A phenylalanine on the target's sheet lies beneath the first helix of the starting minibinder, while a binder strand pairs with the sheet's edge and reaches toward the neighbouring helices. The target is the FeoA-like domain of a ferrous iron transporter protein. All structures and binding effects described here come from prediction rather than measurement.

Target sequence: MVSLVNVPVSKVVIVKGFAGGRGMVMRLMQLGIHPGDRIRVLSVAPFGGAIFIENLTSGGKVAIGRGIARRIIVDYV

Starting binder sequence: MSIEEEIKEEVEEEAANLAKFLPDKDKEEKVERLVNLALRQLLRMLDEEDEEDAYVRIVDPEHGIIVTIVFIDGDLNLRVIEKDKDEQQ

Predicted complex (target, then binder):
Amino acid sequence: MVSLVNVPVSKVVIVKGFAGGRGMVMRLMQLGIHPGDRIRVLSVAPFGGAIFIENLTSGGKVAIGRGIARRIIVDYV
Amino acid sequence: MSIEEEIKEEVEEEAANLAKFLPDKDKEEKVERLVNLALRQLLRMLDEEDEEDAYVRIVDPEHGIIVTIVFIDGDLNLRVIEKDKDEQQ
Repeated sequence: MVSLVNVPVSKVVIVKGFAGGRGMVMRLMQLGIHPGDRIRVLSVAPFGGAIFIENLTSGGKVAIGRGIARRIIVDYV
Repeated sequence: MSIEEEIKEEVEEEAANLAKFLPDKDKEEKVERLVNLALRQLLRMLDEEDEEDAYVRIVDPEHGIIVTIVFIDGDLNLRVIEKDKDEQQ
């Protein structure tokens, strides 16, 4: 299992869980990100910028701040 | 004050980058408008309601667009859904 921040562009991963408190987990679920979701990394902004993903399960494109992205635990498919 | 300008610039940059990946380019202007509405509400909540974390969601059901902005732990997160109405139903 790895953090989303270490996933290369174009790769598809499965969300396994979150490293954080319930408030952060609730906010991530408001972004449509749940355990079991398949997501693809579209791009990464330079200089610690956002990670852009597509949620293949729940839909939508998401820009995720790096601090939050570190707390999203994933596996490669 | 510069914090609000930084949030605005970050949202605009994130929206522009997300727009590159939208399947329907005809909706790009509508998405930008919804993002700006969500941004204004987010900034109001952070400033006027003394919130440290904020969540704003704006729905355009006619065009199948949902915009969500989450500000938590100093991080800004933006989600854009562009559905082909009933595509999933």

Each candidate carries swaps in the binder and is compared with the reference, the leading design at that point.

## Candidate 1: loop and third strand

Pro23Asn/Val80Gly is a far poorer predicted binder and is dropped. Binder Pro23 only grazes target Lys61, whereas Val80 hydrogen-bonds to it through the backbone. The candidate has no reliable docked position. Glycine may loosen the pairing strand, and losing proline may loosen the loop, but the effects cannot be separated.

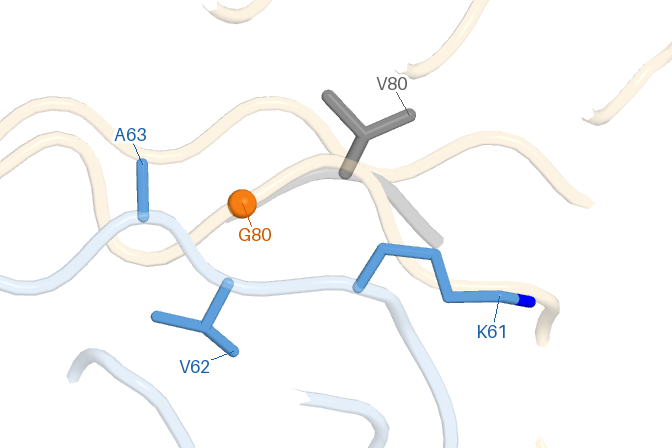
Val80Gly, overlaid on the earlier design's pose, near target Lys61, Val62 and Ala63; close-ups show old side chains gray, new ones orange and target residues blue. In every panel, a dashed line is a polar contact in that particular model; some don't hold up in repeat predictions, and the text doesn't count them.

## Candidate 2: position 77

The predicted effect of Asn77Met is positive, and this becomes the reference. In the binder's third strand, asparagine touches target Leu31 and hydrogen-bonds to the Gly65 backbone. Methionine gives up that bond but reaches target Leu28, Leu31, Ile33, Val62, Ile64 and Ile68, a hydrophobic pocket that plausibly suits a flexible, nonpolar chain. Binder Leu76 now bonds backbone to backbone with Gly65, while binder Leu22 and Thr68 gain contact with target Lys61 and Leu31, respectively.

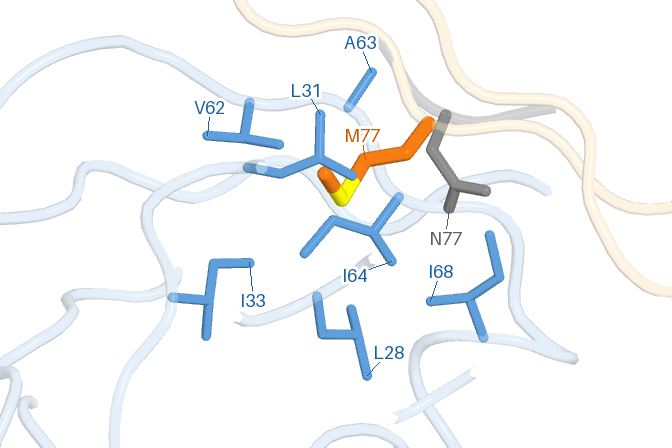
Asn77Met with target Leu28, Leu31, Ile33, Val62, Ile64 and Ile68.

## Candidate 3: positions 76 and 78

Leu76Tyr/Leu78Gln gives a much poorer predicted binder, so both leucines stay. Their backbones pair with target Gly65 and Ala63, and after the swaps the complex cannot be modelled with confidence. Any of these side chains leaves the backbone able to bond, so the added bulk or polarity may instead disturb how the strand sits.

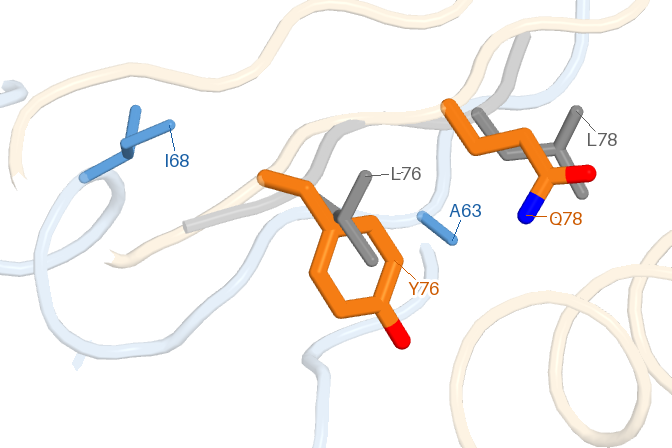
Leu76Tyr/Leu78Gln near target Ala63 and Ile68.

## Candidate 4: first and third strands

For Tyr55Val/Asp75Tyr, the predicted effect is strongly negative, and the reference stands. Binder Tyr55 makes only glancing contact with target Arg27 and Gln30. Asp75 lies against target Gly65 and Ile68 and hydrogen-bonds to the backbone of Gly67 and Ile68, at the start of a helix. No dependable pose remains. Losing the small acceptor is the likelier cause, though this pair does not isolate it.

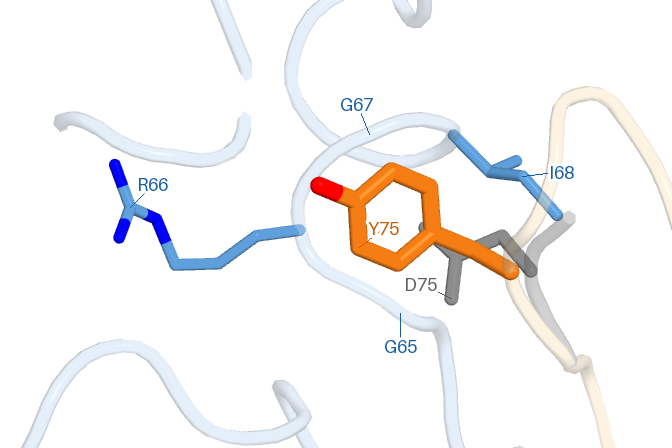
Asp75Tyr beside target Gly65, Arg66, Gly67 and Ile68.

## Candidate 5: positions 78 and 80

Leu78Met/Val80Ile is a better predicted binder, and both swaps carry forward. These third-strand positions keep their backbone bonds to target Ala63 and Lys61, and binder Glu14 regains contact with target Phe52. The contacts explain little of the gain. Slightly different hydrophobic shapes may seat the strand better, but neither swap can take the credit alone.

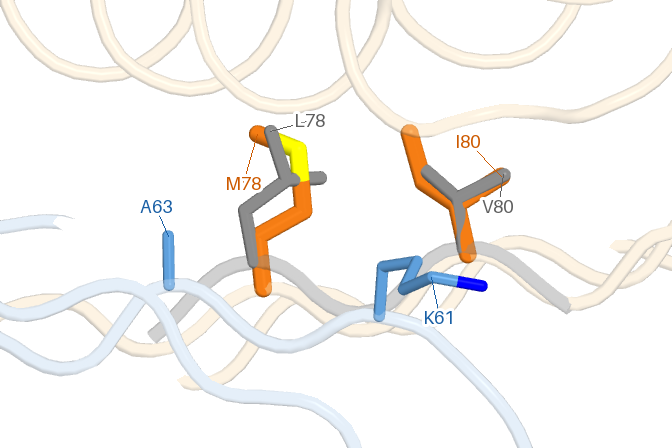
Leu78Met/Val80Ile opposite target Lys61 and Ala63.

## Candidate 6: position 75

Asp75Met has a large negative predicted effect and is set aside. Aspartate's bonds to the backbone of target Gly67 and Ile68 give way to a complex with no trustworthy arrangement. The first turn of a helix exposes backbone NH groups that favor an oxygen acceptor, which methionine lacks. This single swap supports suspecting position 75 in candidate 4.

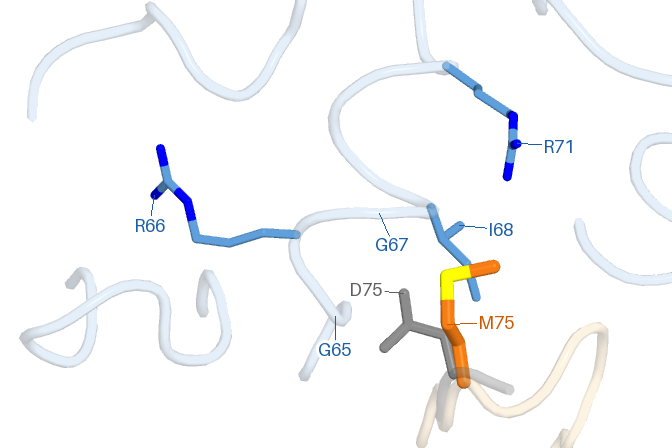
Asp75Met near target Gly65, Gly67, Ile68 and Arg71.

## Candidate 7: second and third strands

With Thr68Val/Met77Trp, the design is a far poorer predicted binder, and neither swap is kept. In the reference, binder Thr68 touches target Leu31, and Met77 nestles among target Arg27, Leu28, Leu31, Ile64 and Ile68. The candidate finds no convincing placement. Tryptophan's rigid rings may be too large for the pocket, although a contribution from valine cannot be excluded.

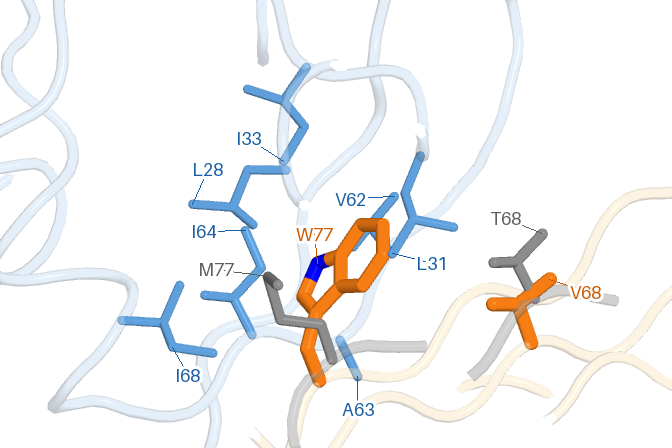
Thr68Val/Met77Trp with target Leu28, Leu31, Ile64 and Ile68.

## Candidate 8: the binder's helices

The predicted effect of Phe21His/Leu43Ile is sharply negative, leaving the reference unchanged. On the binder's first helix, histidine still touches target Leu42 and Lys61, as phenylalanine does. Binder position 43, in the second helix, has no lasting target contact either way. Binder Leu22 loses Lys61, while Asp53 gains a salt bridge to target Arg27. A smaller, more polar ring may cover Leu42 less well, or isoleucine may unsettle the binder's fold.

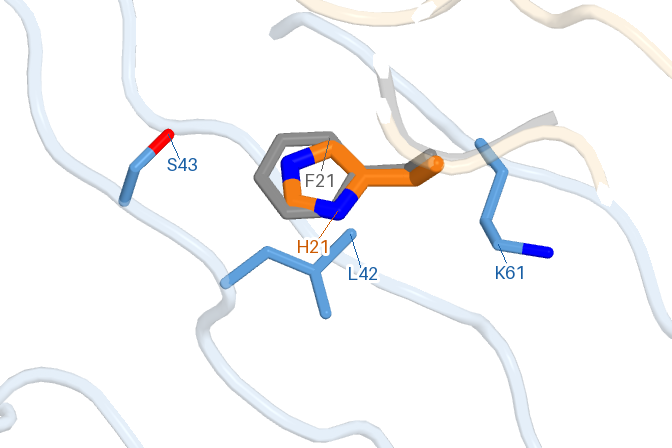
Phe21His beside target Leu42, Ser43 and Lys61.

## Candidate 9: position 21

Phe21Ile also yields a much poorer predicted binder and is discarded. Isoleucine keeps the contact with target Lys61 but loses Leu42. Hydrophobicity alone therefore seems insufficient: the position appears to need the reach and broad face of a six-membered ring.

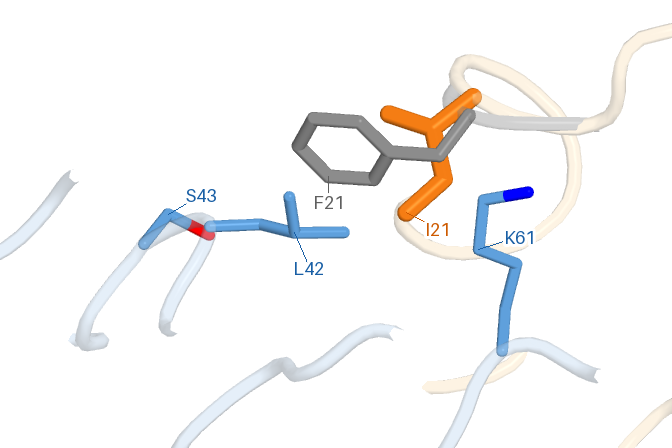
Phe21Ile with target Leu42, Ser43 and Lys61.

## Candidate 10: positions 21 and 75

Phe21Tyr/Asp75Glu makes a better predicted binder and takes over as the reference. Tyrosine preserves the ring's contacts with target Leu42 and Lys61 and adds a hydrogen bond to Ser43. Glutamate rests against target Gly67 and Ile68 without aspartate's backbone bonds, so those particular bonds appear dispensable when a polar tip stays near the helix start. Tyrosine's new bond is a plausible source of the gain, but neither swap is tested alone.

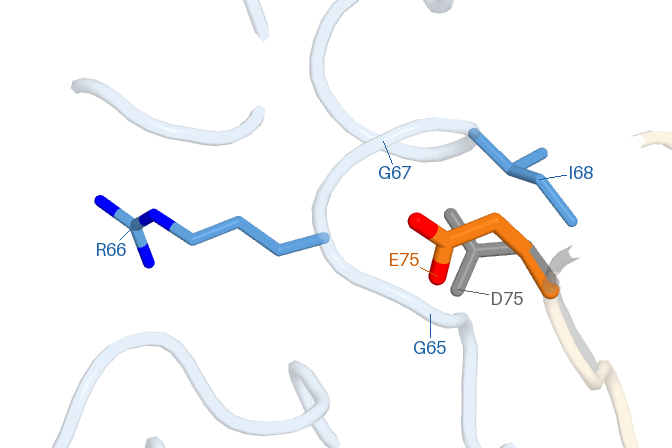
Asp75Glu beside target Gly65, Arg66, Gly67 and Ile68.

## Candidate 11: third strand and tail

Ile80Val/Lys85Pro has a negative predicted effect and is not retained. Valine keeps the backbone bond to target Lys61, and binder position 85 has no stable target contact with either residue. Binder Leu22 loses Lys61, while Ile72 gains target Gly23. The shorter side chain at 80 may support the nearby packing less well, though proline could also contribute.

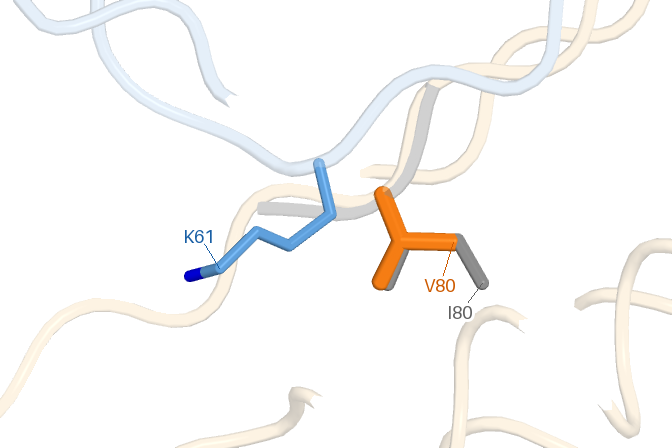
Ile80Val opposite target Lys61.

## Candidate 12: first helix and second strand

Asn17Glu/Ile72Phe is a better predicted binder and becomes the new reference. Glutamate keeps asparagine's contact with target Phe52 and adds a hydrogen bond to Ser43, while binder Tyr21 shifts its bond from Ser43 to the target's Leu42 backbone. Phenylalanine retains isoleucine's contacts with target Met24 and Arg27 and extends to Gly23, where the absent side chain may leave room for a flat ring.

Elsewhere, binder Val70 gains target Leu31 and Glu75 gains Gly65, while binder Asp73 loses target Met24 and Met77 loses Arg27. Either swap, or both, could account for the improvement.

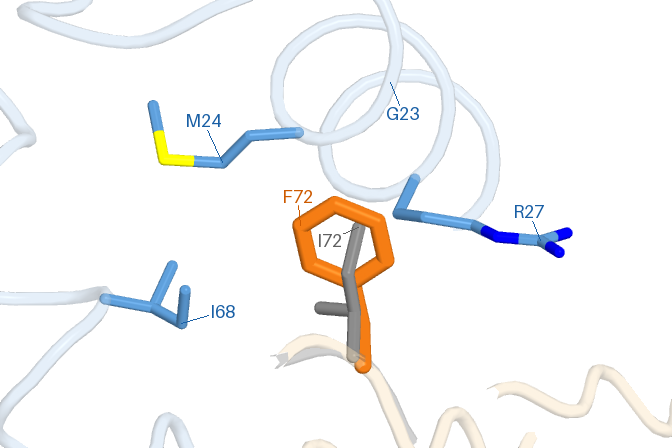
Ile72Phe with target Gly23, Met24, Arg27 and Ile68.

## Candidate 13: amide at position 75

The predicted effect of Glu75Gln is neutral, so glutamate stays. Glutamine keeps the contacts with target Gly67 and Ile68, loses Gly65, and hydrogen-bonds to the backbone of Arg66 and Gly67. Given the results with aspartate and methionine, this suggests that the site needs a compact polar end group more than a negative charge.

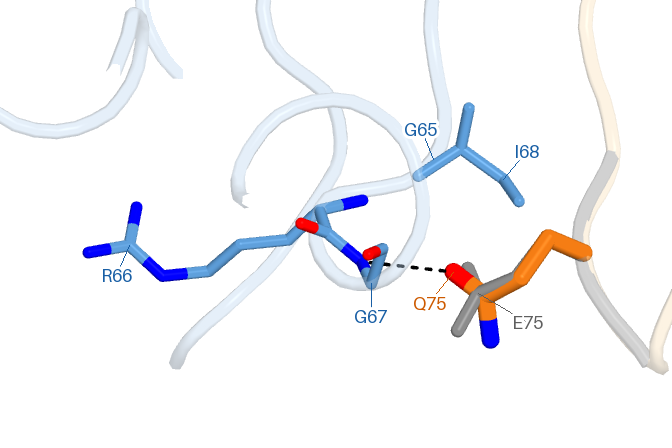
Glu75Gln near target Gly65, Arg66, Gly67 and Ile68.

## Candidate 14: entry to the first strand

Asp53Glu/Ala54Gly leaves predicted binding about the same and is not adopted. Binder Asp53 only brushes target Arg27, whereas the longer glutamate forms a salt bridge with it. Position 54 makes no consistent target contact before or after. Competition from water may limit the bridge's value, or glycine's flexibility may offset it.

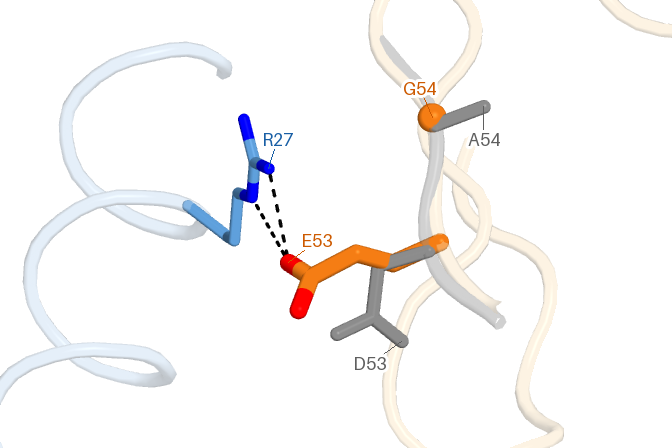
Asp53Glu/Ala54Gly near target Arg27.

## Candidate 15: first helix and tail

Glu10Ala/Lys85Pro is an equivalent predicted binder, and the reference holds. Neither position engages the target steadily, before or after, though binder Glu75 loses contact with target Gly65. Since proline at 85 is tolerated here, Ile80Val becomes the likelier cause of the decline in candidate 11.

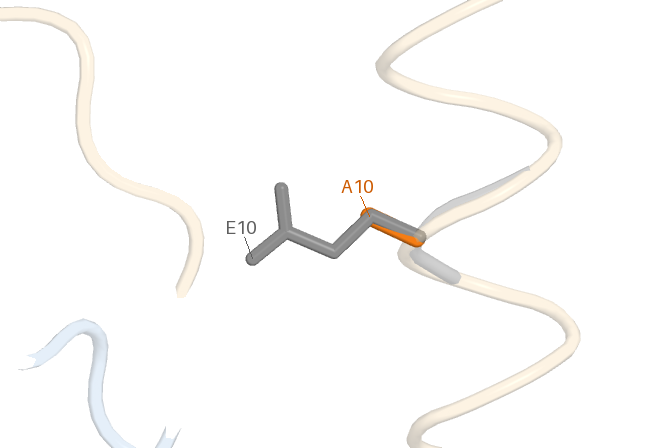
Glu10Ala, with no target residue close enough to be drawn.

## Candidate 16: position 80

For Ile80Thr, the predicted effect is strongly negative, and isoleucine remains. The backbone bond to target Lys61 survives, but binder Leu22 loses Lys61 and Glu75 loses target Gly65. Threonine is branched like isoleucine, yet smaller and polar. Together with the glycine and valine candidates, it suggests that hydrophobic bulk here helps hold the binder's interface in shape.

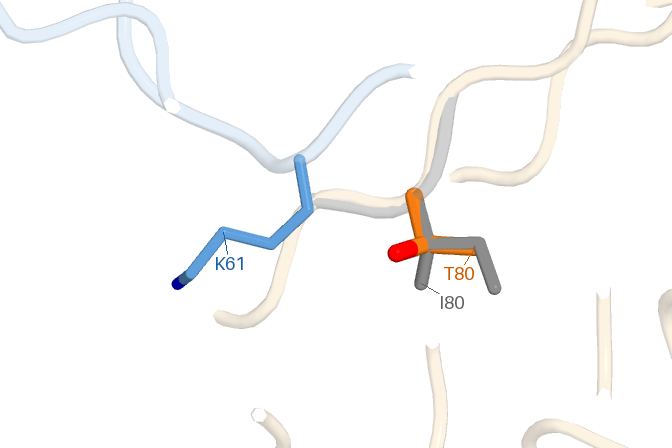
Ile80Thr opposite target Lys61.

## Candidate 17: position 73

Asp73Glu has a negligible predicted effect and is left out. In this binder loop, aspartate has no persistent target contact, while glutamate reaches a salt bridge with target Arg71. As in candidate 14, an added charge pair at the rim seems to be worth little.

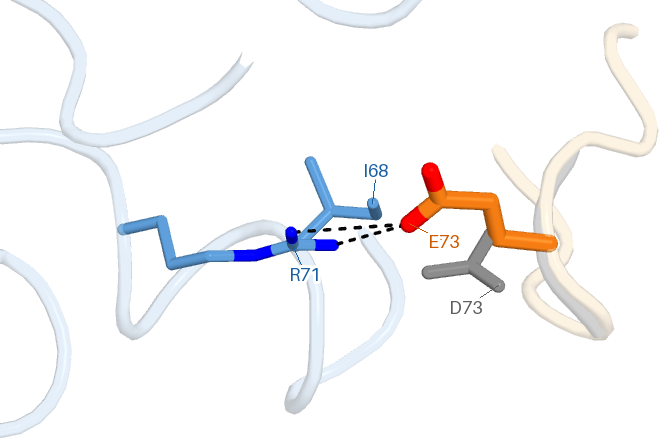
Asp73Glu near target Ile68 and Arg71.

## Candidate 18: position 55

Tyr55Val is a comparable predicted binder, so tyrosine is retained. This first-strand position trades contact with target Gln30 for contact with Arg27. Its apparent tolerance points again to Asp75Tyr as the main problem in candidate 4, although the surrounding design has since changed.

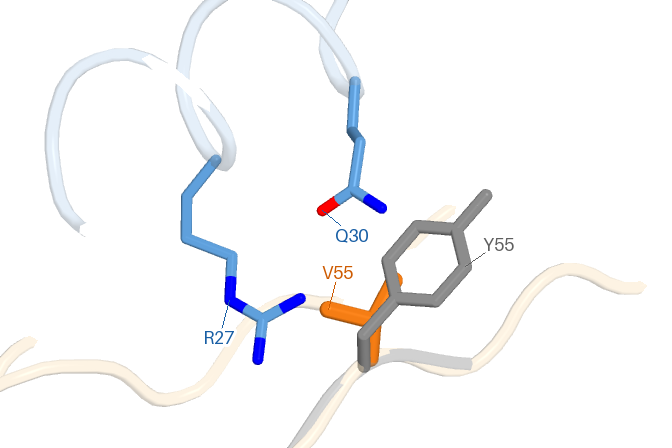
Tyr55Val with target Arg27 and Gln30.

## The resulting design

The best design overall is candidate 12, which carries Asn17Glu/Phe21Tyr/Ile72Phe/Asp75Glu/Asn77Met/Leu78Met/Val80Ile. It is a far better predicted binder than the starting design, and its interface is modelled with confidence.

Final binder sequence: MSIEEEIKEEVEEEAAELAKYLPDKDKEEKVERLVNLALRQLLRMLDEEDEEDAYVRIVDPEHGIIVTIVFFDGELMMRIIEKDKDEQQ

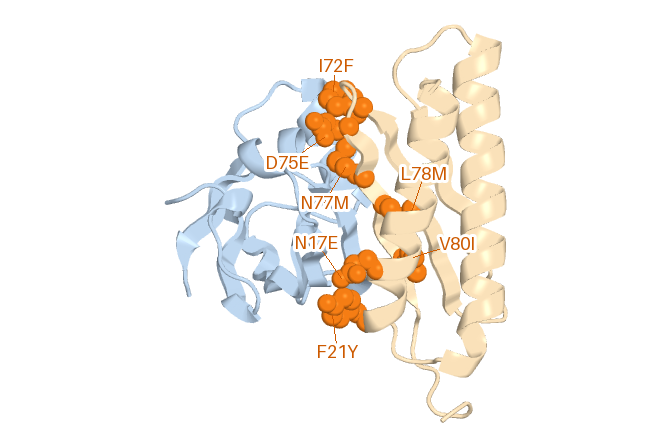
The whole final complex, with the target pale blue, the binder pale orange and side chains that differ from the start as orange spheres.

## What this target wants

The predictions favor a binder strand whose backbone at positions 76, 78 and 80 pairs with target Gly65, Ala63 and Lys61. They favor hydrophobic side chains along it, particularly isoleucine at 80, and a flexible methionine at 77 against target Leu31, Ile64 and Ile68. Position 75 suits aspartate, glutamate or glutamine at the start of the target helix. Binder Arg79 bonds to the backbone of target Leu31, Ser58 and Gly59, but its importance is untested.

On the binder's first helix, the predictions favor phenylalanine or tyrosine at 21 against target Leu42 and Lys61. Glu14, Glu17 and Leu18 cover target Phe52, with Glu17 also bonding to Ser43. On the other flank, binder Phe72 lies over target Gly23, Met24 and Arg27; it and Glu17 are supported only as a pair.

The clearest swaps to avoid are isoleucine at 21, methionine at 75 and threonine at 80. Histidine at 21, tyrosine at 75, tyrosine or glutamine in place of the leucines at 76 and 78 respectively, tryptophan at 77, and glycine or valine at 80 are suspect on the evidence of paired swaps. Added salt bridges to target Arg27 or Arg71 bring no clear predicted gain.